# A nanobody meets Tbd_0687, side chain by side chain

An arginine sat on a strand of the bacterial UPF0225 protein Tbd_0687, offering a positive charge, hydrogen-bond donors and a long stem to lean against. The site it belonged to also held acidic residues, aromatic rings and a proline-rich loop. This protein was the target for a series of nanobody variants. All structures and binding outcomes described here were computed predictions, not measurements.

Target sequence: MKRPVEGCTCGSGRPYEACCGRYHAGEPPADAETLMRARYSAYVRGLEAYLRASWHAATRPPTLDLDSTPRPQWIGLTVVSHAPLDATHATVEFVARYKLNGRAFRLHETSRFERVNGNWLYVDGEIRE

Starting nanobody: EVQLVESGGGVVQPGGSLRLSCAASGFTYSSLLMYWYRQAAGIERELIASIFLNIFTYYVDSVKGRFTISRDNSENTMYLQMNSLRAEDTGLYYCARRVVIYREDSDSPLEVYQYWGQGTLVTVSS

This is the structural model for those sequences.
């Protein structure tokens, strides 16, 4: 028995193909919040190439091994706020919940984004308590 | 003032273990991405490990399986557990992080700097 297509992991309630799947297929996100949601879904789906391509080159880690053990199990995403600072800079505050080795964790981050040559890129983030 | 301070270096026999610490202070936020580098005499600093989000790790091939990078829950201290040490691991070990300086009031470009500690010496000798 086939299961129904699940909604996008970013929490929009839309099917993946009509939500974050568009951005993973190459459509540029229009703003930083949209990019942040697409990056969260890329972590869920193990899309390492997307994560590297949407990362500011100056801050990108040398590698992302999304298949390393133990692998996090992402539980959900809540966007707390987003603040466009100017035409090329923005922040997005969010909480992502995940399990690692059966233990639950939350990542509360304010992320910085920069638009370079028309493309929003993830720069870095600050962990919130 | 911002500081990165490494500790835990020392003299150890081949096959031995050491645990290095990197304490960060004075930064306005905890970095999600931190690095360990090492520098042998007469050689440029080499990236040997990094950690992102306390989850995702990178290791250079020469240390894989022997070294483990981690951060504690405070996120102000990073560690490097070094096991099965070899003579070629001798060197000065640095932690590093990047800081992005974002000038909001002008057309100034985004500036990215790498901050370093002073290093902690590891000597592996028989």
């Amino acid at each position: 028995m086939k299961r129904p297509v699940e909604g996008c992991t970013c929490g929009s309630g839309r099917p993946y193909e009509a939500c974050c799947g568009r951005y993973h297929a190459g459509e540029p996100p229009a703003d930083a919040e949209t990019l942040m949601r697409a990056r969260y879904s890329a972590y869920v789906r193990g899309l390492e190439a997307y994560l590297r391509a949407s990362w500011h080159a100056a801050t990108r880690p040398p590698t992302l091994d999304l298949d390393s053990t133990p692998r996090p199990q992402w539980i959900g995403l809540t966007v707390v706020s987003h603040a466009p600072l100017d035409a090329t800079h923005a922040t997005v505050e969010f909480v992502a919940r995940y399990k690692l080795n059966g233990r639950a964790f939350r990542l509360h981050e304010t992320s910085r984004f920069e638009r370079v040559n028309g493309n929003w890129l993830y720069v870095d983030g600050e962990i919130r308590e | 003032e911002v500081q990165l301070v490494e500790s835990g270096g020392g003299v150890v026999q081949p096959g031995g273990s050491l645990r290095l610490s990197c304490a960060a202070s004075g930064f306005t936020y905890s970095s999600l991405l931190m690095y360990w580098y090492r520098q042998a005499a007469g050689i440029e600093r080499e990236l040997i490990a990094s950690i992102f989000l306390n989850i995702f790790t990178y290791y250079v091939d020469s240390v894989k399986g022997r070294f483990t990078i981690s951060r504690d829950n405070s996120e102000n201290t990073m560690y490097l557990q070094m096991n099965s040490l070899r003579a070629e691991d001798t060197g000065l070990y640095y932690c590093a992080r990047r800081v992005v300086i974002y000038r909001e009031d002008s057309d100034s470009p985004l500036e990215v700097y790498q901050y370093w500690g002073q290093g902690t010496l590891v000597t592996v000798s028989s």

Residues are numbered sequentially along each chain, without an antibody scheme. The arginine was target R112, initially met by binder Y29 in CDR1 and V100 in CDR3, the first and third binding loops. CDR2 lay against target Y43, W55 and the loop around L64. Each step altered the baseline, meaning the best design up to that point.

## CDR3 and the CDR2 face

The first step produced a binder carrying Y102K, which matched the baseline in predicted binding. The CDR3 tyrosine had rested against target H89, and lysine did likewise, while binder L110 picked up target V123. A long aliphatic stem apparently served as well as a ring here. The baseline kept Y102.

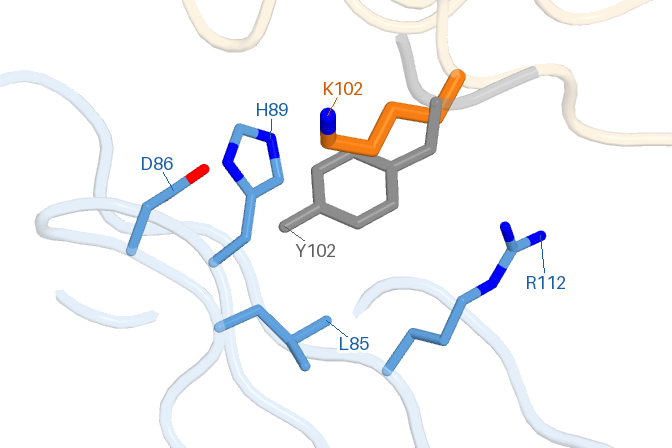
Y102K near target H89 and R112, with the old side chain in gray, the new one in orange and target residues in blue. Throughout, dashed lines are the polar contacts of just the one model drawn; the description keeps to bonds found in a majority of the models.

Y58H+D107S probably improved binding, according to the prediction, and the pair entered the baseline. In CDR2, histidine lay against target T63 just as tyrosine had. In CDR3, neither aspartate nor serine at 107 made lasting contact with the target. The contacts did not explain the gain, and neither substitution could be credited alone.

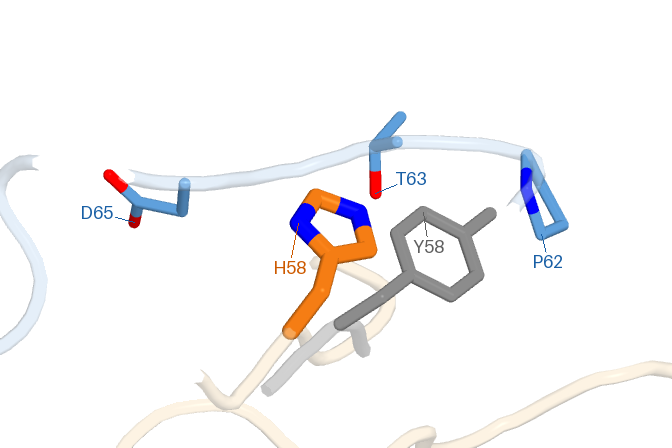
Y58H beside target P62, T63 and D65.

Introducing I55M into the binder lowered its predicted affinity. The CDR2 isoleucine had nestled against target P72, W74 and Y98, whereas the methionine variant could not be placed reliably. Those rings may have suited a compact, branched side chain better than a long, flexible one. I55 stayed.

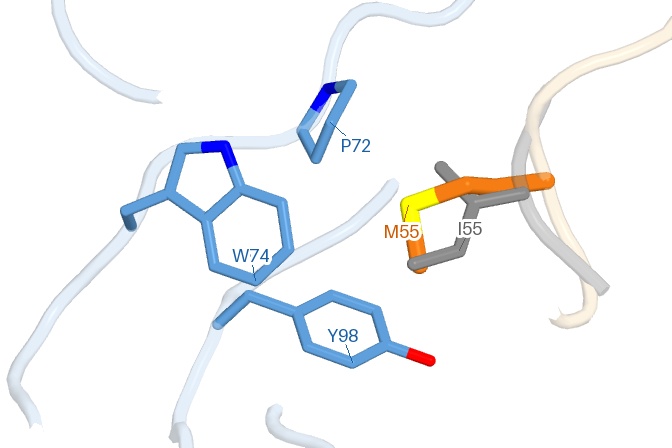
I55M with target P72, W74 and Y98.

## The start of CDR3

With R98K in place, the binder was predicted to outperform the baseline, and so replaced it. Arginine had hydrogen-bonded to the backbone of target A58, a residue that lysine only grazed. Meanwhile, the backbone of binder V100 regained a hydrogen bond to target R112 seen in the starting design. Perhaps the smaller cation let CDR3 settle more comfortably.

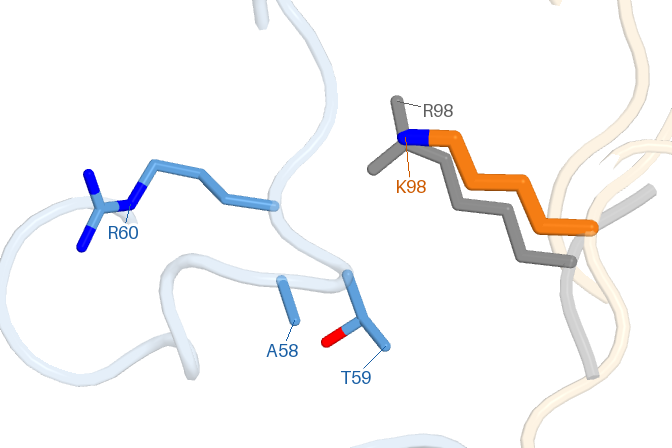
R98K next to target A58, T59 and R60.

Swapped into the baseline, V100E impaired modelled binding and was dropped. Valine had touched target V123 and D124 while its backbone bonded to R112. With glutamate, the nanobody docked differently, and position 100 merely brushed target A104 and F105. A negative charge was plausibly unwelcome between a hydrophobic residue and another acid.

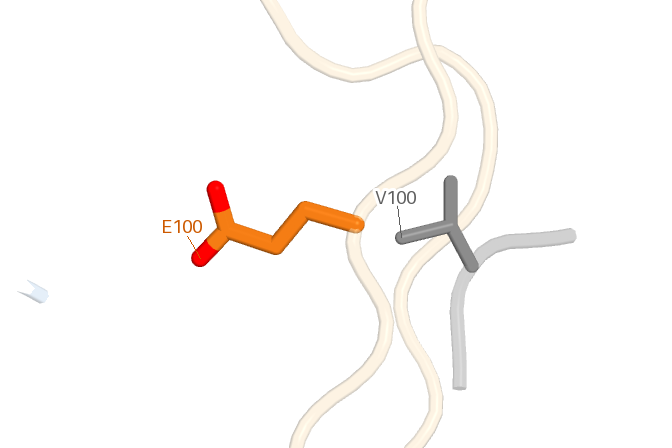
V100E, with the old binder superimposed on the variant's pose.

## CDR1 and its CDR2 neighbours

When Y35W was included, the binder was expected to track the baseline closely. The CDR1 tyrosine had leaned on target P62. Tryptophan hardly reached that proline, and the binder's framework residue L47 lost touch with it too. The larger ring seemed to offer no net benefit, and Y35 remained.

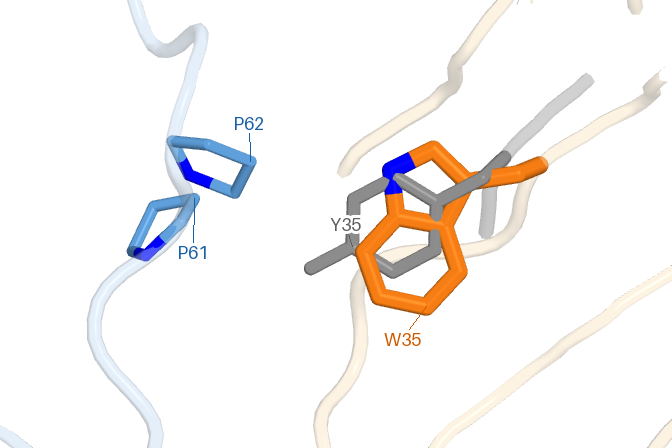
Y35W beside target P61 and P62.

Next came a binder carrying L32H+H58T, which fell short of the baseline in predicted binding. Histidine at 32 preserved leucine's contacts with target E109, G125 and I127 and added a hydrogen bond to E109. Threonine at 58 hydrogen-bonded to target T63, as histidine had, and also reached L64, while binder F52 gained target Y43.

These added contacts did not account for the decline. Partly burying a polar ring in place of leucine might have been costly, but the substitutions were not separated. Neither was kept.

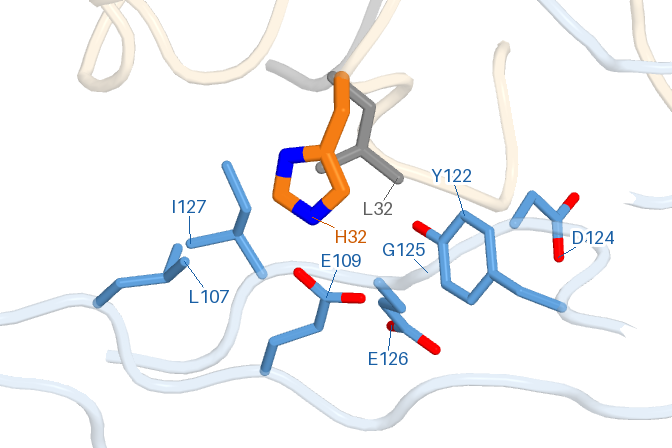
L32H among target E109, G125 and I127.

F56M probably impaired binding severely, judging by the prediction, and was discarded. The CDR2 phenylalanine had filled a hydrophobic pocket formed by target Y43, L64, L66, P72 and W74. Methionine retained only Y43, and a new hydrogen bond from binder Y102 to the backbone of target F113 did not compensate. A broad, rigid ring likely fitted this pocket better than a thin chain.

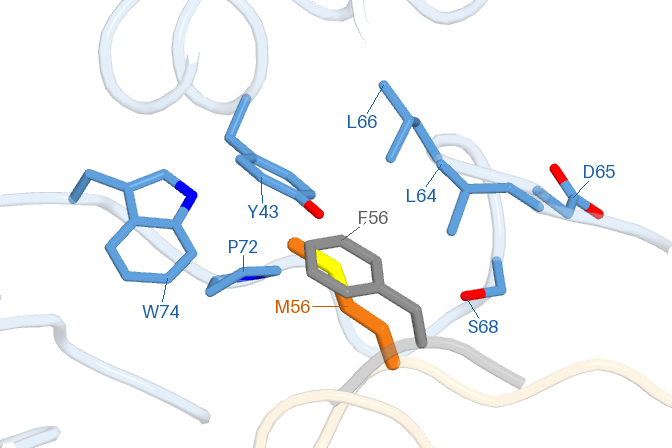
F56M with target Y43, L64, L66, P72 and W74.

## Along the target's strands

Introducing L110Q left the binder's computed affinity about where it was. The CDR3 leucine had contacted target H56, E114 and V123, and glutamine exchanged that packing for a hydrogen bond to H56. Elsewhere, binder Y29 gained target T110 and binder F56 lost target L64. The trade looked roughly even, and the baseline retained L110.

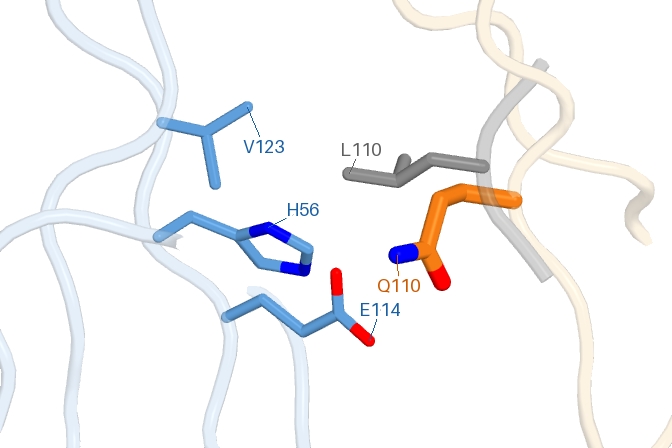
L110Q near target H56, E114 and V123.

With Y29R in place, the binder far outperformed the baseline in predicted binding, and the substitution was carried forward. Tyrosine had lain across target R112, G125 and E126. Arginine still rested against R112 and E126 but also formed salt bridges with D124 and E126, while binder V100 lost its contact with D124. Bringing two arginines together would ordinarily invite repulsion, but here the neighbouring acids seemed to more than offset it.

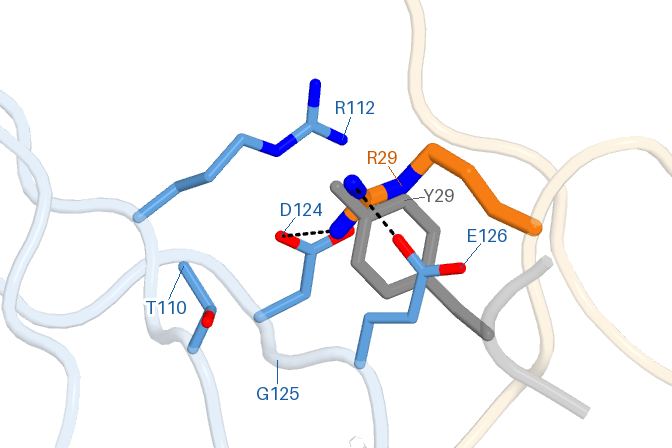
Y29R facing target R112, D124 and E126.

## Between the strands and the CDR2 pocket

Swapped into the baseline, L32Q+I55W sharply weakened predicted binding. Glutamine at 32 stayed against target G125 and I127 and hydrogen-bonded to E109, Y122 and the G125 backbone. Tryptophan at 55 touched the same target residues as isoleucine, P72, W74 and Y98, and binder H58 regained a hydrogen bond to target T63.

The contacts alone gave no explanation. Stripping water from glutamine or accommodating the bulky tryptophan could each have carried a cost. The pair was set aside.

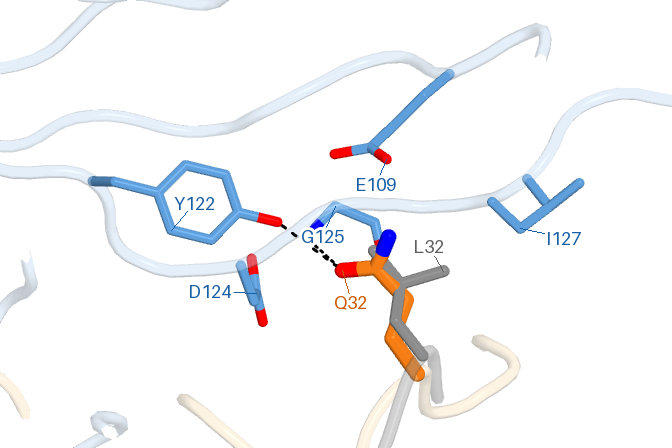
L32Q among target E109, Y122, G125 and I127.

When F56M was included again, now alongside R29, the binder was expected to trail the baseline by a wide margin. Methionine held on to target Y43 and L66 and reached W55 and L64, but lost P72 and W74. Binder I55 and T57 found new contacts at target S68 and T69, while binder V112 let go of target A58. Both methionine variants had given up P72 and W74, suggesting that this side of the pocket mattered. F56 stayed.

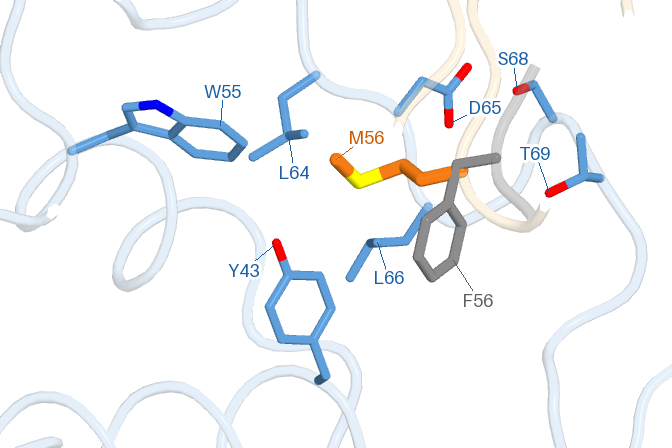
F56M with target Y43, W55, L64 and L66.

The following step gave a binder carrying R29E, which fell far below the baseline in modelled binding and was not kept. Glutamate formed a salt bridge with target R112, but forfeited arginine's bridges to D124 and E126 and brought its own negative charge close to D124. Despite R112, this patch apparently behaved as an acidic surface. That reading fitted the order at position 29: positive arginine, then neutral tyrosine, with negative glutamate also far behind arginine.

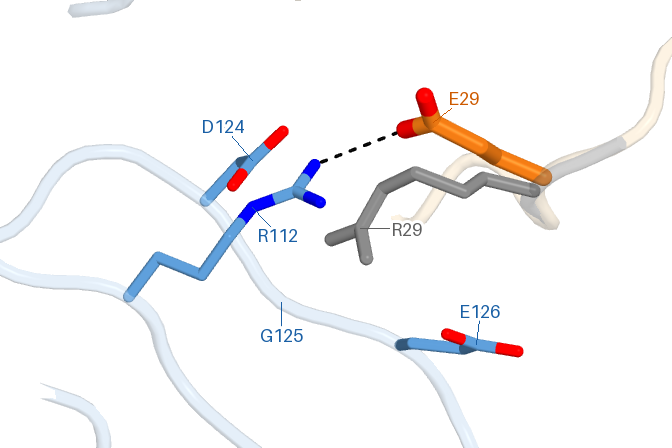
R29E facing target R112, D124 and E126.

F56V probably did great harm to binding, as computed, and was rejected. Phenylalanine had spanned target Y43, L66, P72 and W74, but no dependable binding arrangement emerged for the valine variant. Hydrophobic character alone seemed insufficient, and valine was presumably too short to bridge the pocket.

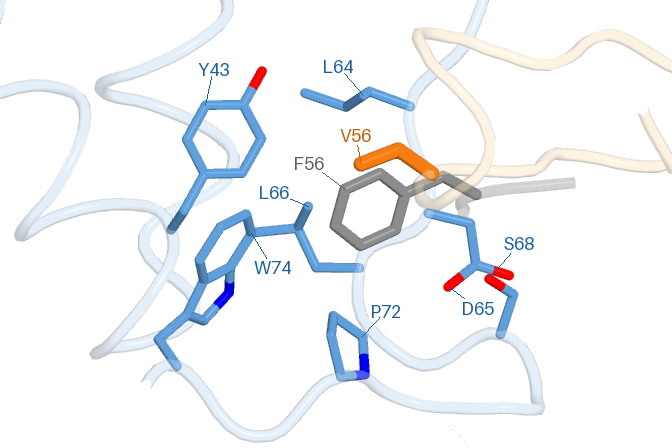
F56V with target Y43, L66, P72 and W74.

## Across the binding loops

Introducing R29Y+F56Y lowered the binder's predicted affinity, so the baseline stood. Tyrosine at 29 touched only target E126, without the salt bridges, although binder V100 recovered target D124. Tyrosine at 56 preserved the pocket contacts, added target L64 and hydrogen-bonded to W74. Given the earlier effect of Y29R, losing arginine could have explained the drop, which left the effect of F56Y alone unknown.

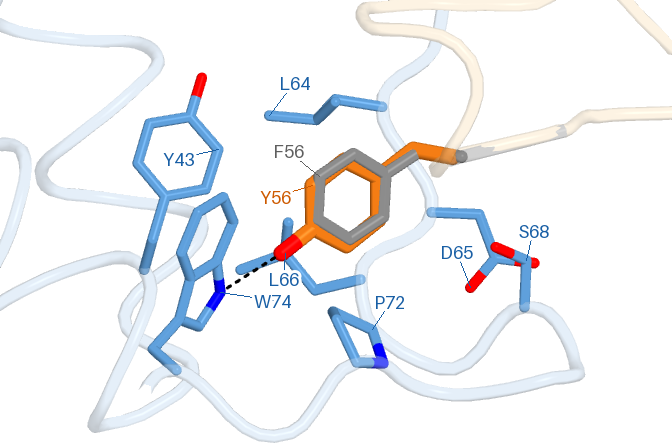
F56Y with target Y43, L64, L66, P72 and W74.

With Y102K+L110D in place, the binder roughly equalled the baseline in predicted binding and did not displace it. Lysine at 102 kept target H89, lost R112 and formed a salt bridge with D86. Aspartate at 110 left target H56 and V123 for H89 and E114, hydrogen-bonding to the histidine and, through its backbone, to the like-charged glutamate.

CDR1 contacts shifted too. Binder R29 lost its salt bridges, while its neighbour S30 gained hydrogen bonds with target R112, G125 and E126. Gains may have balanced losses, a hint that those particular salt bridges were not the only way to hold this patch.

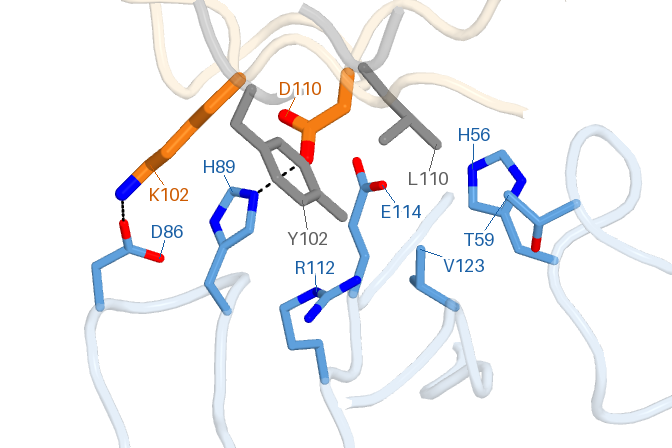
Y102K+L110D near target H56, D86, H89, E114 and V123.

## The whole interface

The best design overall carried Y29R+Y58H+R98K+D107S and was predicted to bind far better than the start, with a confidently modelled interface.

Final nanobody: EVQLVESGGGVVQPGGSLRLSCAASGFTRSSLLMYWYRQAAGIERELIASIFLNIFTHYVDSVKGRFTISRDNSENTMYLQMNSLRAEDTGLYYCARKVVIYREDSSSPLEVYQYWGQGTLVTVSS

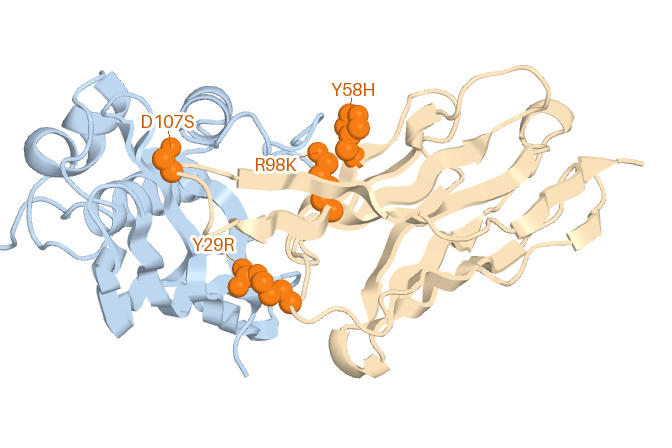
The final complex, with the target in pale blue, the binder in pale orange and side chains that differ from the start as orange spheres.

The predictions favored a binder with a charged anchor and an aromatic one. At binder position 29, they preferred arginine facing target D124 and E126, even with R112 nearby. At 56, they preferred phenylalanine among target Y43, L66, P72 and W74, supported by a branched isoleucine at 55. Lysine beat arginine at binder position 98, and a small hydrophobic valine suited 100. Binder H58 and S107 were favored as a pair, while 35, 102 and 110 tolerated the alternatives tried.

The choices to avoid were glutamate at binder positions 29 or 100, methionine at 55, and methionine or valine at 56. Leucine remained the safer option at 32, although its polar replacements were tested only alongside other substitutions. Those variants added hydrogen bonds and still ranked lower, so the predictions appeared to favor well-fitted hydrophobic side chains and a charge suited to the whole surrounding patch.